Side-chain swaps in a minibinder against UPF0260 protein CML85_06595

The target was UPF0260 protein CML85_06595 from Hyphomicrobiales, possibly a single domain of it.

Target sequence: MIEKENFWKSKTLKQMTNDEWESLCDGCGKCCLHKLEDIDTGEISVSNVSCMYLDLKTCGCMDYKHRHKNVKDCIKLTPETIDKINWLPNTCSYKLVLNNDDLPDWHHLVSGDKNTIHERGMSVKNFSINEKDIRDVNEYILDWFNNNGSLF

Starting binder sequence: SRAKADRYIRKQLKEFFKKGKKSAEEVKEKAEKIVKELQEQGYEYTVEKVGEYVWIIRDKKGKVYKLNAQQ

The predicted pose of the binder on its target:
């Protein structure tokens, strides 16, 4: 039997099944971090404060099925809207596929292991703090540093 | 003060990463040096390795500065 090319290389985001779409998420948890918008400039800052429903041990949503019911402003990512969300991390699988970039070697679809992202420090598992444990998100603006300046 | 420590950390890291790509060992050493300096001045900061190429500096309240080395 001839092996087919992997779906994230052969399909556009809009061509994916729901199962393919959901499997493409790398589980980084960065969408679950609180963001702050500068009222004057519109600039988006990211904090290391997570949604109360983010399980810090697994880096997964405690109630994914009802996430939009439980959290009013939980982001809804769809093939139709993904290109309009400018604050997505540069490592977001949906952004990578949209830009015709390869998935990184720590992505579970490449590595075969859902834990590799955490071991590489690419998820929020190791640096987030739950919103229930803080008083003021403004005290927790995430600062990150690397040679290209965009990788948080 | 905490604000003074914050400004020191940001200045040190901006300058460090501006000078080119940094290896895992270079990032580790820089993070440890920053935290040691802060601790000598009485500030409560830690350095933690959170990935093969990733370290964080964390203050006592849990604010983080994330350092990414070149893979």
């Amino acid at each position: 039997m001839i092996e087919k090319e992997n779906f994230w290389k052969s399909k556009t985001l809009k061509q994916m099944t729901n199962d393919e779409w959901e499997s493409l998420c790398d589980g980084c948890g960065k969408c679950c971090l609180h963001k702050l918008e500068d009222i004057d400039t519109g600039e988006i800052s990211v904090s290391n404060v997570s949604c109360m429903y983010l399980d810090l041990k697994t880096c997964g949503c405690m109630d994914y099925k009802h996430r939009h019911k439980n959290v009013k402003d939980c982001i809804k990512l769809t093939p139709e809207t993904i290109d309009k969300i400018n604050w997505l991390p540069n490592t977001c699988s949906y952004k990578l596929v949209l830009n015709n970039d390869d998935l990184p070697d720590w992505h579970h679809l490449v590595s075969g292991d859902k834990n590799t992202i955490h071991e590489r420090g690419m998820s929020v598992k190791n640096f987030s703090i739950n919103e229930k444990d803080i008083r003021d998100v403004n005290e927790y603006i995430l600062d990150w540093f690397n040679n290209n300046g965009s990788l948080f | 003060s905490r604000a003074k420590a914050d400004r020191y950390i940001r200045k040190q890291l901006k300058e460090f990463f501006k000078k080119g790509k940094k290896s895992a060992e270079e990032v580790k050493e820089k993070a440890e040096k920053i935290v040691k300096e802060l601790q000598e001045q009485g500030y409560e900061y830690t350095v933690e390795k959170v990935g093969e190429y990733v370290w964080i500096i964390r203050d006592k309240k849990g604010k983080v500065y994330k350092l990414n080395a070149q893979q």

All structures and effects on binding described here were computed, so they are plausible estimates and not measurements.

Step 1. The first swap was valine in place of the binder's Asn68, which was predicted to hurt binding. Asn68, on the third strand, had packed against the target's Leu151 and hydrogen-bonded to its backbone. Valine kept the backbone pairing with target Phe145 and gained a backbone bond to Asn146, but lost both Leu151 contacts. Its side chain cannot hydrogen-bond, which probably contributed. The starting sequence remained the working design.

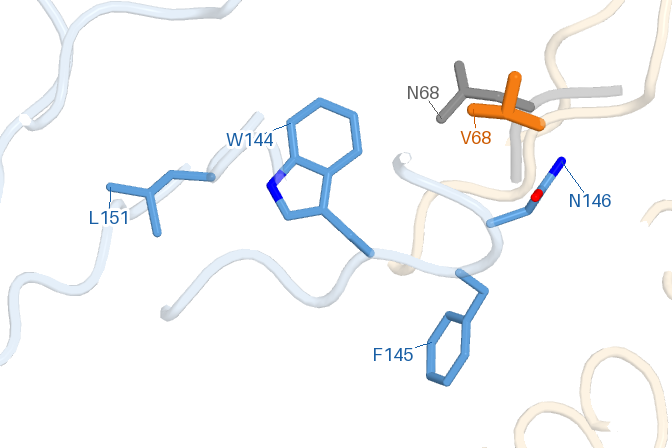
Valine (orange) in place of the binder's Asn68 (gray), with target residues Trp144, Phe145, Asn146 and Leu151 in blue. Dashes in these pictures mark polar contacts in a single prediction; the discussion ignores those that don't recur across predictions.

Step 2. With valine in place of Ile56, modelled engagement of the target was far worse than for the working design. Ile56, on the second strand, had packed against the target's Phe127, and the variant could not be placed reliably. Valine is one carbon shorter, so this contact may have needed isoleucine's full reach. Ile56 stayed.

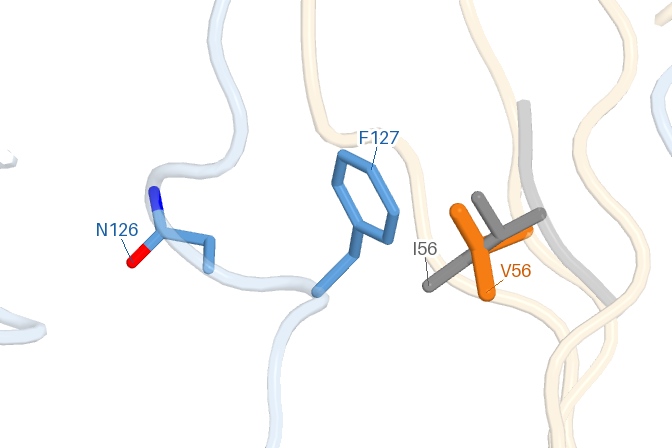
Valine in place of Ile56, with target Asn126 and Phe127.

Step 3. In the variant with proline in place of Val64, predicted recognition of the target was far poorer. Val64 had rested on the target's Asn48 and Phe127, and no dependable arrangement emerged without it. Proline lacks a backbone amide hydrogen and probably distorted the third strand, which paired with the target. Val64 was retained.

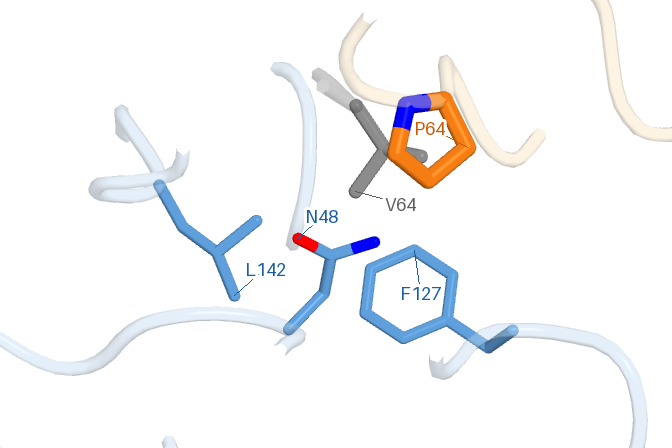
Proline in place of Val64, with target Asn48, Phe127 and Leu142.

Step 4. Next came arginine in place of Phe17, which hurt predicted binding severely. Phe17, in the first helix, had lain against the target's Phe145 and Asn146, with a backbone hydrogen bond to Asn147. The variant's position on the target was uncertain. A flexible, charged side chain was presumably a poor substitute for a ring packed against another ring. The swap was dropped.

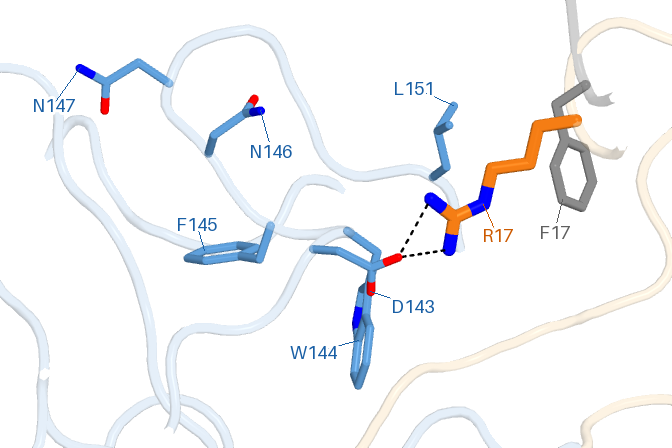
Arginine in place of Phe17, with target residues including Phe145, Asn146 and Asn147.

Step 5. With methionine in place of Lys21, the binder was expected to engage the target less well. This loop residue had packed on the target's Asn147, whereas methionine lay against Asn146. The binder's Phe17 and Gly20 lost their backbone hydrogen bonds to Asn147, and its Asn68 traded the bond to target Leu151 for one to Asn146. Lysine may have helped hold the loop against this polar patch, and it was kept.

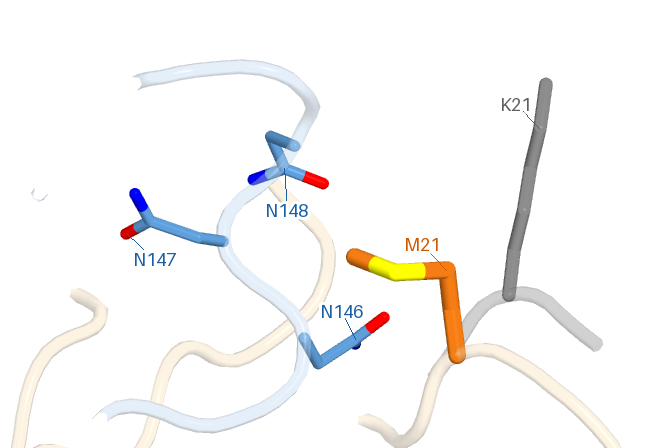
Methionine in place of Lys21, with target Asn146, Asn147 and Asn148.

Step 6. For asparagine in place of Leu67, computed recognition was far poorer. Leu67 had only grazed the target's Phe145, yet the variant found no convincing placement. So small a contact did not explain the loss. Leucine may instead have supported the binder's third strand, a job less suited to polar asparagine. The working design was unchanged.

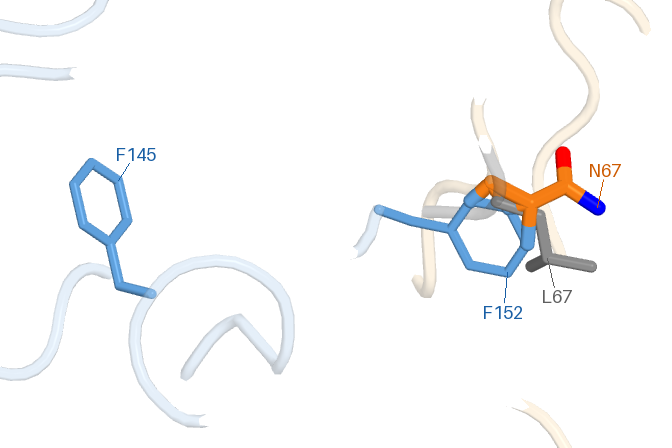
Asparagine in place of Leu67, with target Phe145 and Phe152.

Step 7. This step put arginine in place of Asp6, and it helped predicted binding. Asp6, in the first helix, had held a negative charge close to the target's Asp143. Arginine only brushed target Glu139 and formed no salt bridge, so the gain probably came from relieving repulsion beside an acidic surface. Arg6 entered the working design.

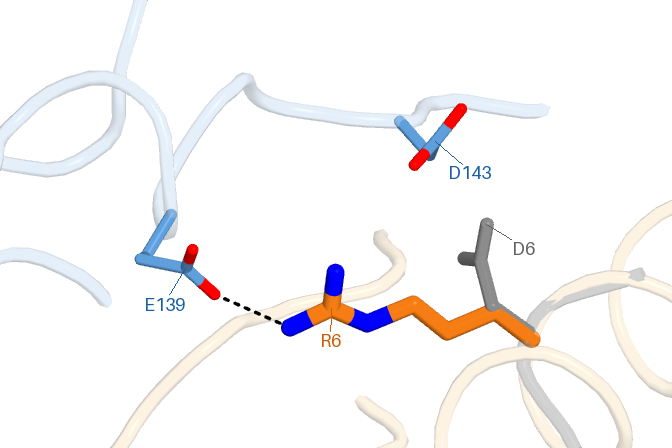
Arginine in place of Asp6, with target Glu139 and Asp143.

Step 8. With glutamate in place of Ala69, modelled engagement was far worse than for the new working design. Neither residue at this loop position touched the target consistently. The binder's Arg6 gained a hydrogen bond to the backbone of target Glu139, but Gly20, Ile56 and Tyr65 lost their contacts with target Asn147, Phe127 and Phe145, respectively. The effect appeared indirect, and its cause was unclear. Ala69 stayed.

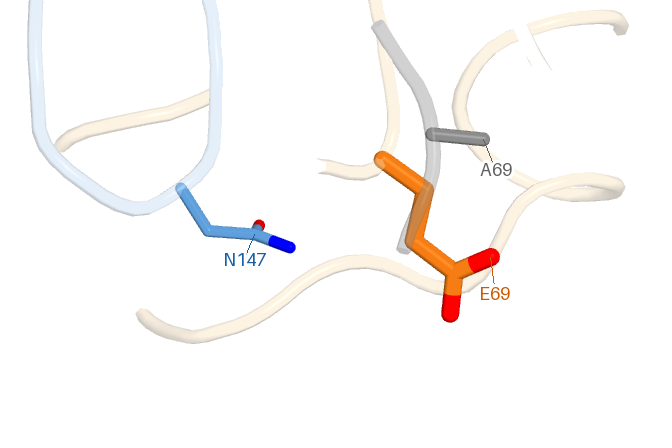
Glutamate in place of Ala69, with target Asn147.

Step 9. In the variant with tyrosine in place of Phe17, predicted recognition was much poorer. Tyrosine still packed on the target's Asn146 but lacked phenylalanine's contact with Phe145 and its backbone bond to Asn147. One added hydroxyl was apparently enough to unseat the ring. Together with the arginine result, this suggested a site suited to a wholly nonpolar side chain. Phe17 was kept.

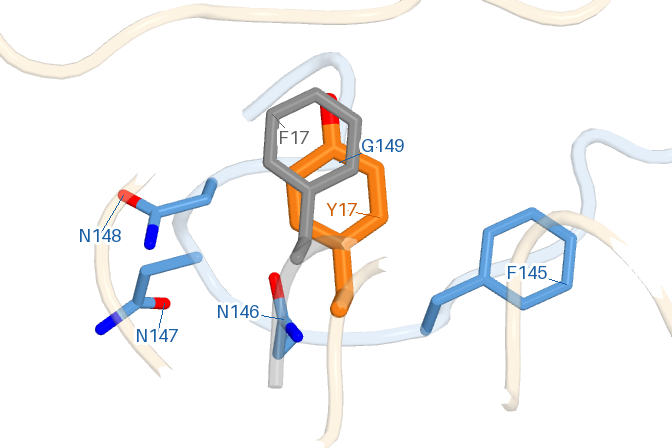
Tyrosine in place of Phe17, with target residues Phe145 through Gly149.

Step 10. The next swap, isoleucine in place of Arg10, was predicted to hurt binding. Arg10, in the first helix, had formed a salt bridge with the target's Asp143, while isoleucine packed on Trp144. The binder's Arg6 took over the bridge, and its Arg2 and Lys63 gained contacts. However, its Gly20, Val50 and Val64 lost contacts with target Asn147, Asn126 and Leu142, respectively. The branched side chain may have seated the helix less favorably. The swap was not kept.

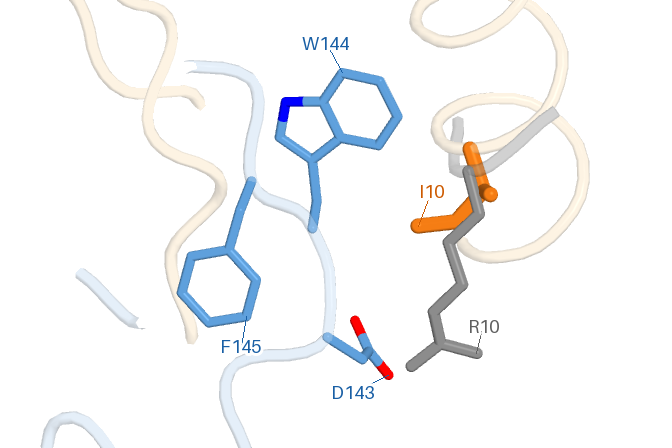
Isoleucine in place of Arg10, with target Asp143, Trp144 and Phe145.

Step 11. With glutamine in place of Gly51, the target was expected to be engaged far less well. Gly51, on the first strand, had skimmed the target's Glu119, Arg120 and Gly121. The variant had no reliable placement, perhaps because there was little room for a side chain so close to the target. Gly51 remained.

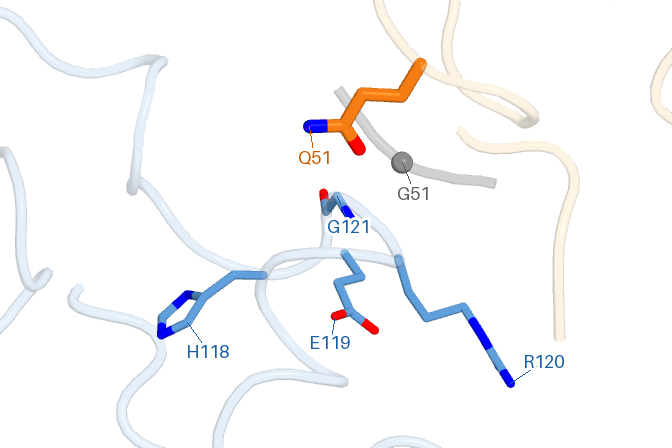
Glutamine in place of Gly51, with target His118, Glu119, Arg120 and Gly121.

Step 12. With serine in place of Gly51, computed recognition was also far poorer. Serine packed on the target's Glu119 and hydrogen-bonded to its backbone, but the binder shifted. Its Leu13 and Phe17 both left target Phe145, and Gly20 lost its bond to target Asn147, although Asn68 gained one to target Asn148. Even a small side chain seemed to buy local contacts at the cost of the overall fit. Glycine was retained.

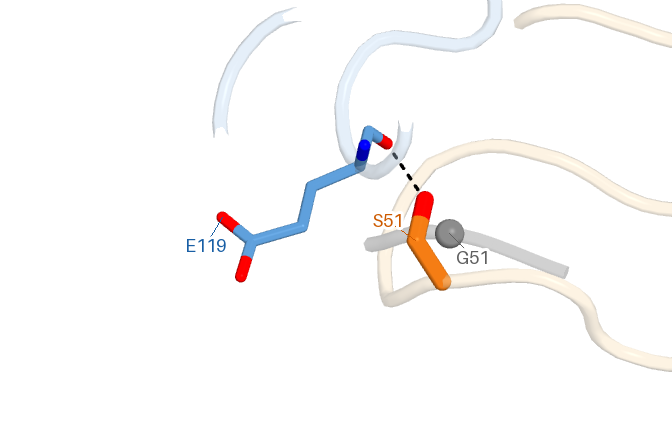
Serine in place of Gly51, with target Glu119 and the old binder laid onto the new pose.

Step 13. This step tried tyrosine in place of Glu52, which greatly hurt predicted binding. Glu52, in the loop after the first strand, had formed a salt bridge with the target's Arg120. The variant could not be positioned with confidence. A bulky, neutral ring cannot supply that charge pairing, which may have anchored this edge of the interface. Glu52 stayed.

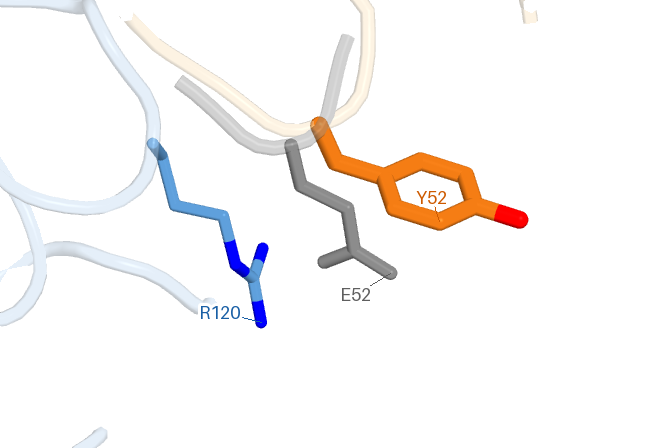
Tyrosine in place of Glu52, with target Arg120.

Step 14. With leucine in place of Gln70, modelled engagement was better than for the working design. Gln70, in the binder's tail, had lightly touched the target's Asn147 and Asn148, and leucine just brushed Asn147. These faint contacts did not account for the gain. Leu70 joined Arg6 in the working design.

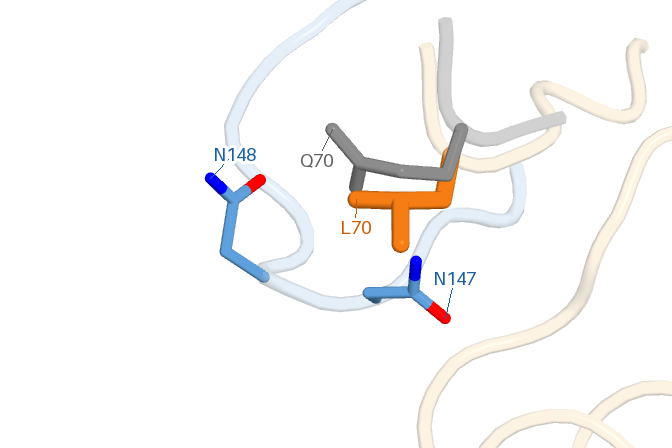
Leucine in place of Gln70, with target Asn147 and Asn148.

Step 15. In the variant with phenylalanine in place of Lys66, predicted recognition was far poorer. Lys66 had packed among the target's Phe127, Trp144 and Phe152 while its backbone paired with Asp143 and Phe145. Phenylalanine kept all of this except the Phe152 contact. The binder's Ala69 gained a backbone bond to target Asn147, but its Arg2 lost a salt bridge to target Glu139, and its Tyr65 and Asn68 each lost a contact with target Phe145. A slender, flexible lysine probably fitted among these rings better than another ring did. Lys66 was kept.

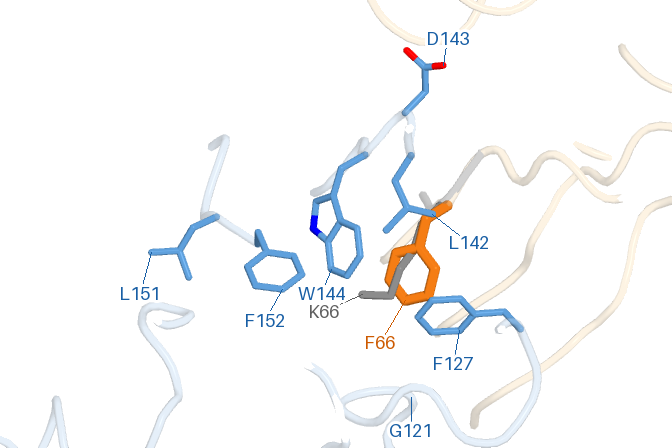
Phenylalanine in place of Lys66, with target residues including Phe127, Trp144 and Phe152.

Step 16. Here the swap was methionine in place of Arg10, and it helped predicted binding. Methionine gave up the salt bridge to the target's Asp143 but still packed on that residue and also reached Phe145. The binder's Arg6 took over the bridge, Arg2 bonded to the backbone of target Glu139, and Lys61 packed on target Tyr140. Its Tyr65 lost packing on target Phe145, and Asn68 lost its bond to target Leu151. Arg6 had also taken over in the isoleucine variant, so methionine's advantage probably lay in an unbranched chain able to reach Phe145. Met10 was adopted.

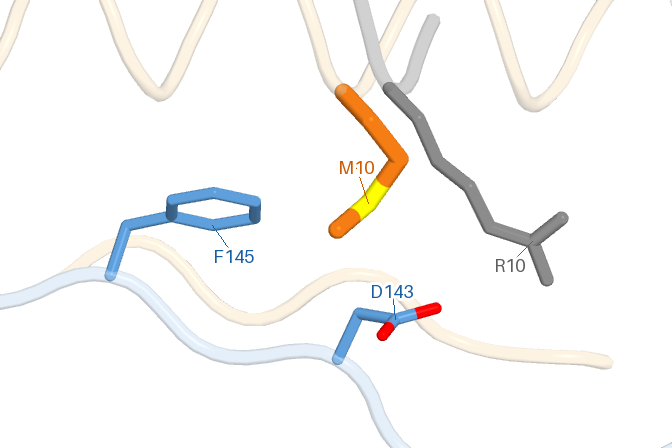
Methionine in place of Arg10, with target Asp143 and Phe145.

The best design carried Arg6, Met10 and Leu70. It was predicted to bind far better than the starting sequence, with a confidently modelled interface.

Final binder sequence: SRAKARRYIMKQLKEFFKKGKKSAEEVKEKAEKIVKELQEQGYEYTVEKVGEYVWIIRDKKGKVYKLNALQ

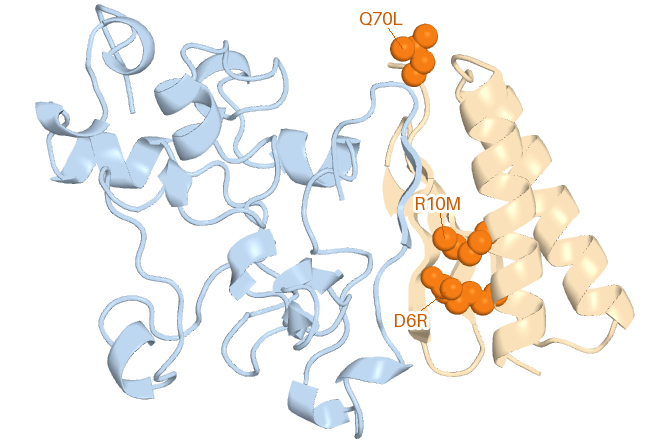
The final complex, with the target in pale blue, the binder in pale orange and the side chains that differ from the start as orange spheres.

The predictions favored a binder whose third strand paired with the target's backbone at Asp143 and Phe145, with Val64, a flexible Lys66 and a hydrogen-bonding Asn68 along it. Target Phe145 was best covered by the binder's nonpolar Met10, Leu13 and Phe17, and target Phe127 by Ile56, Val64 and Lys66. The target's acidic Glu139 and Asp143 suited positive partners, supplied by the binder's Lys61, Arg6 and Lys63, while target Arg120 suited the negative Glu52. Lys21 was preferred beside target Asn147, and Leu70 in the tail for reasons that remained unclear.

The predictions disfavored a negative charge at binder position 6, a polar or charged group at 17, either side chain tried at 51, and the loss of the acid at 52. They also went against isoleucine at 10, a shorter residue at 56, proline at 64 and a ring at 66. Leu67 and Ala69 were best left alone despite making little or no contact with the target.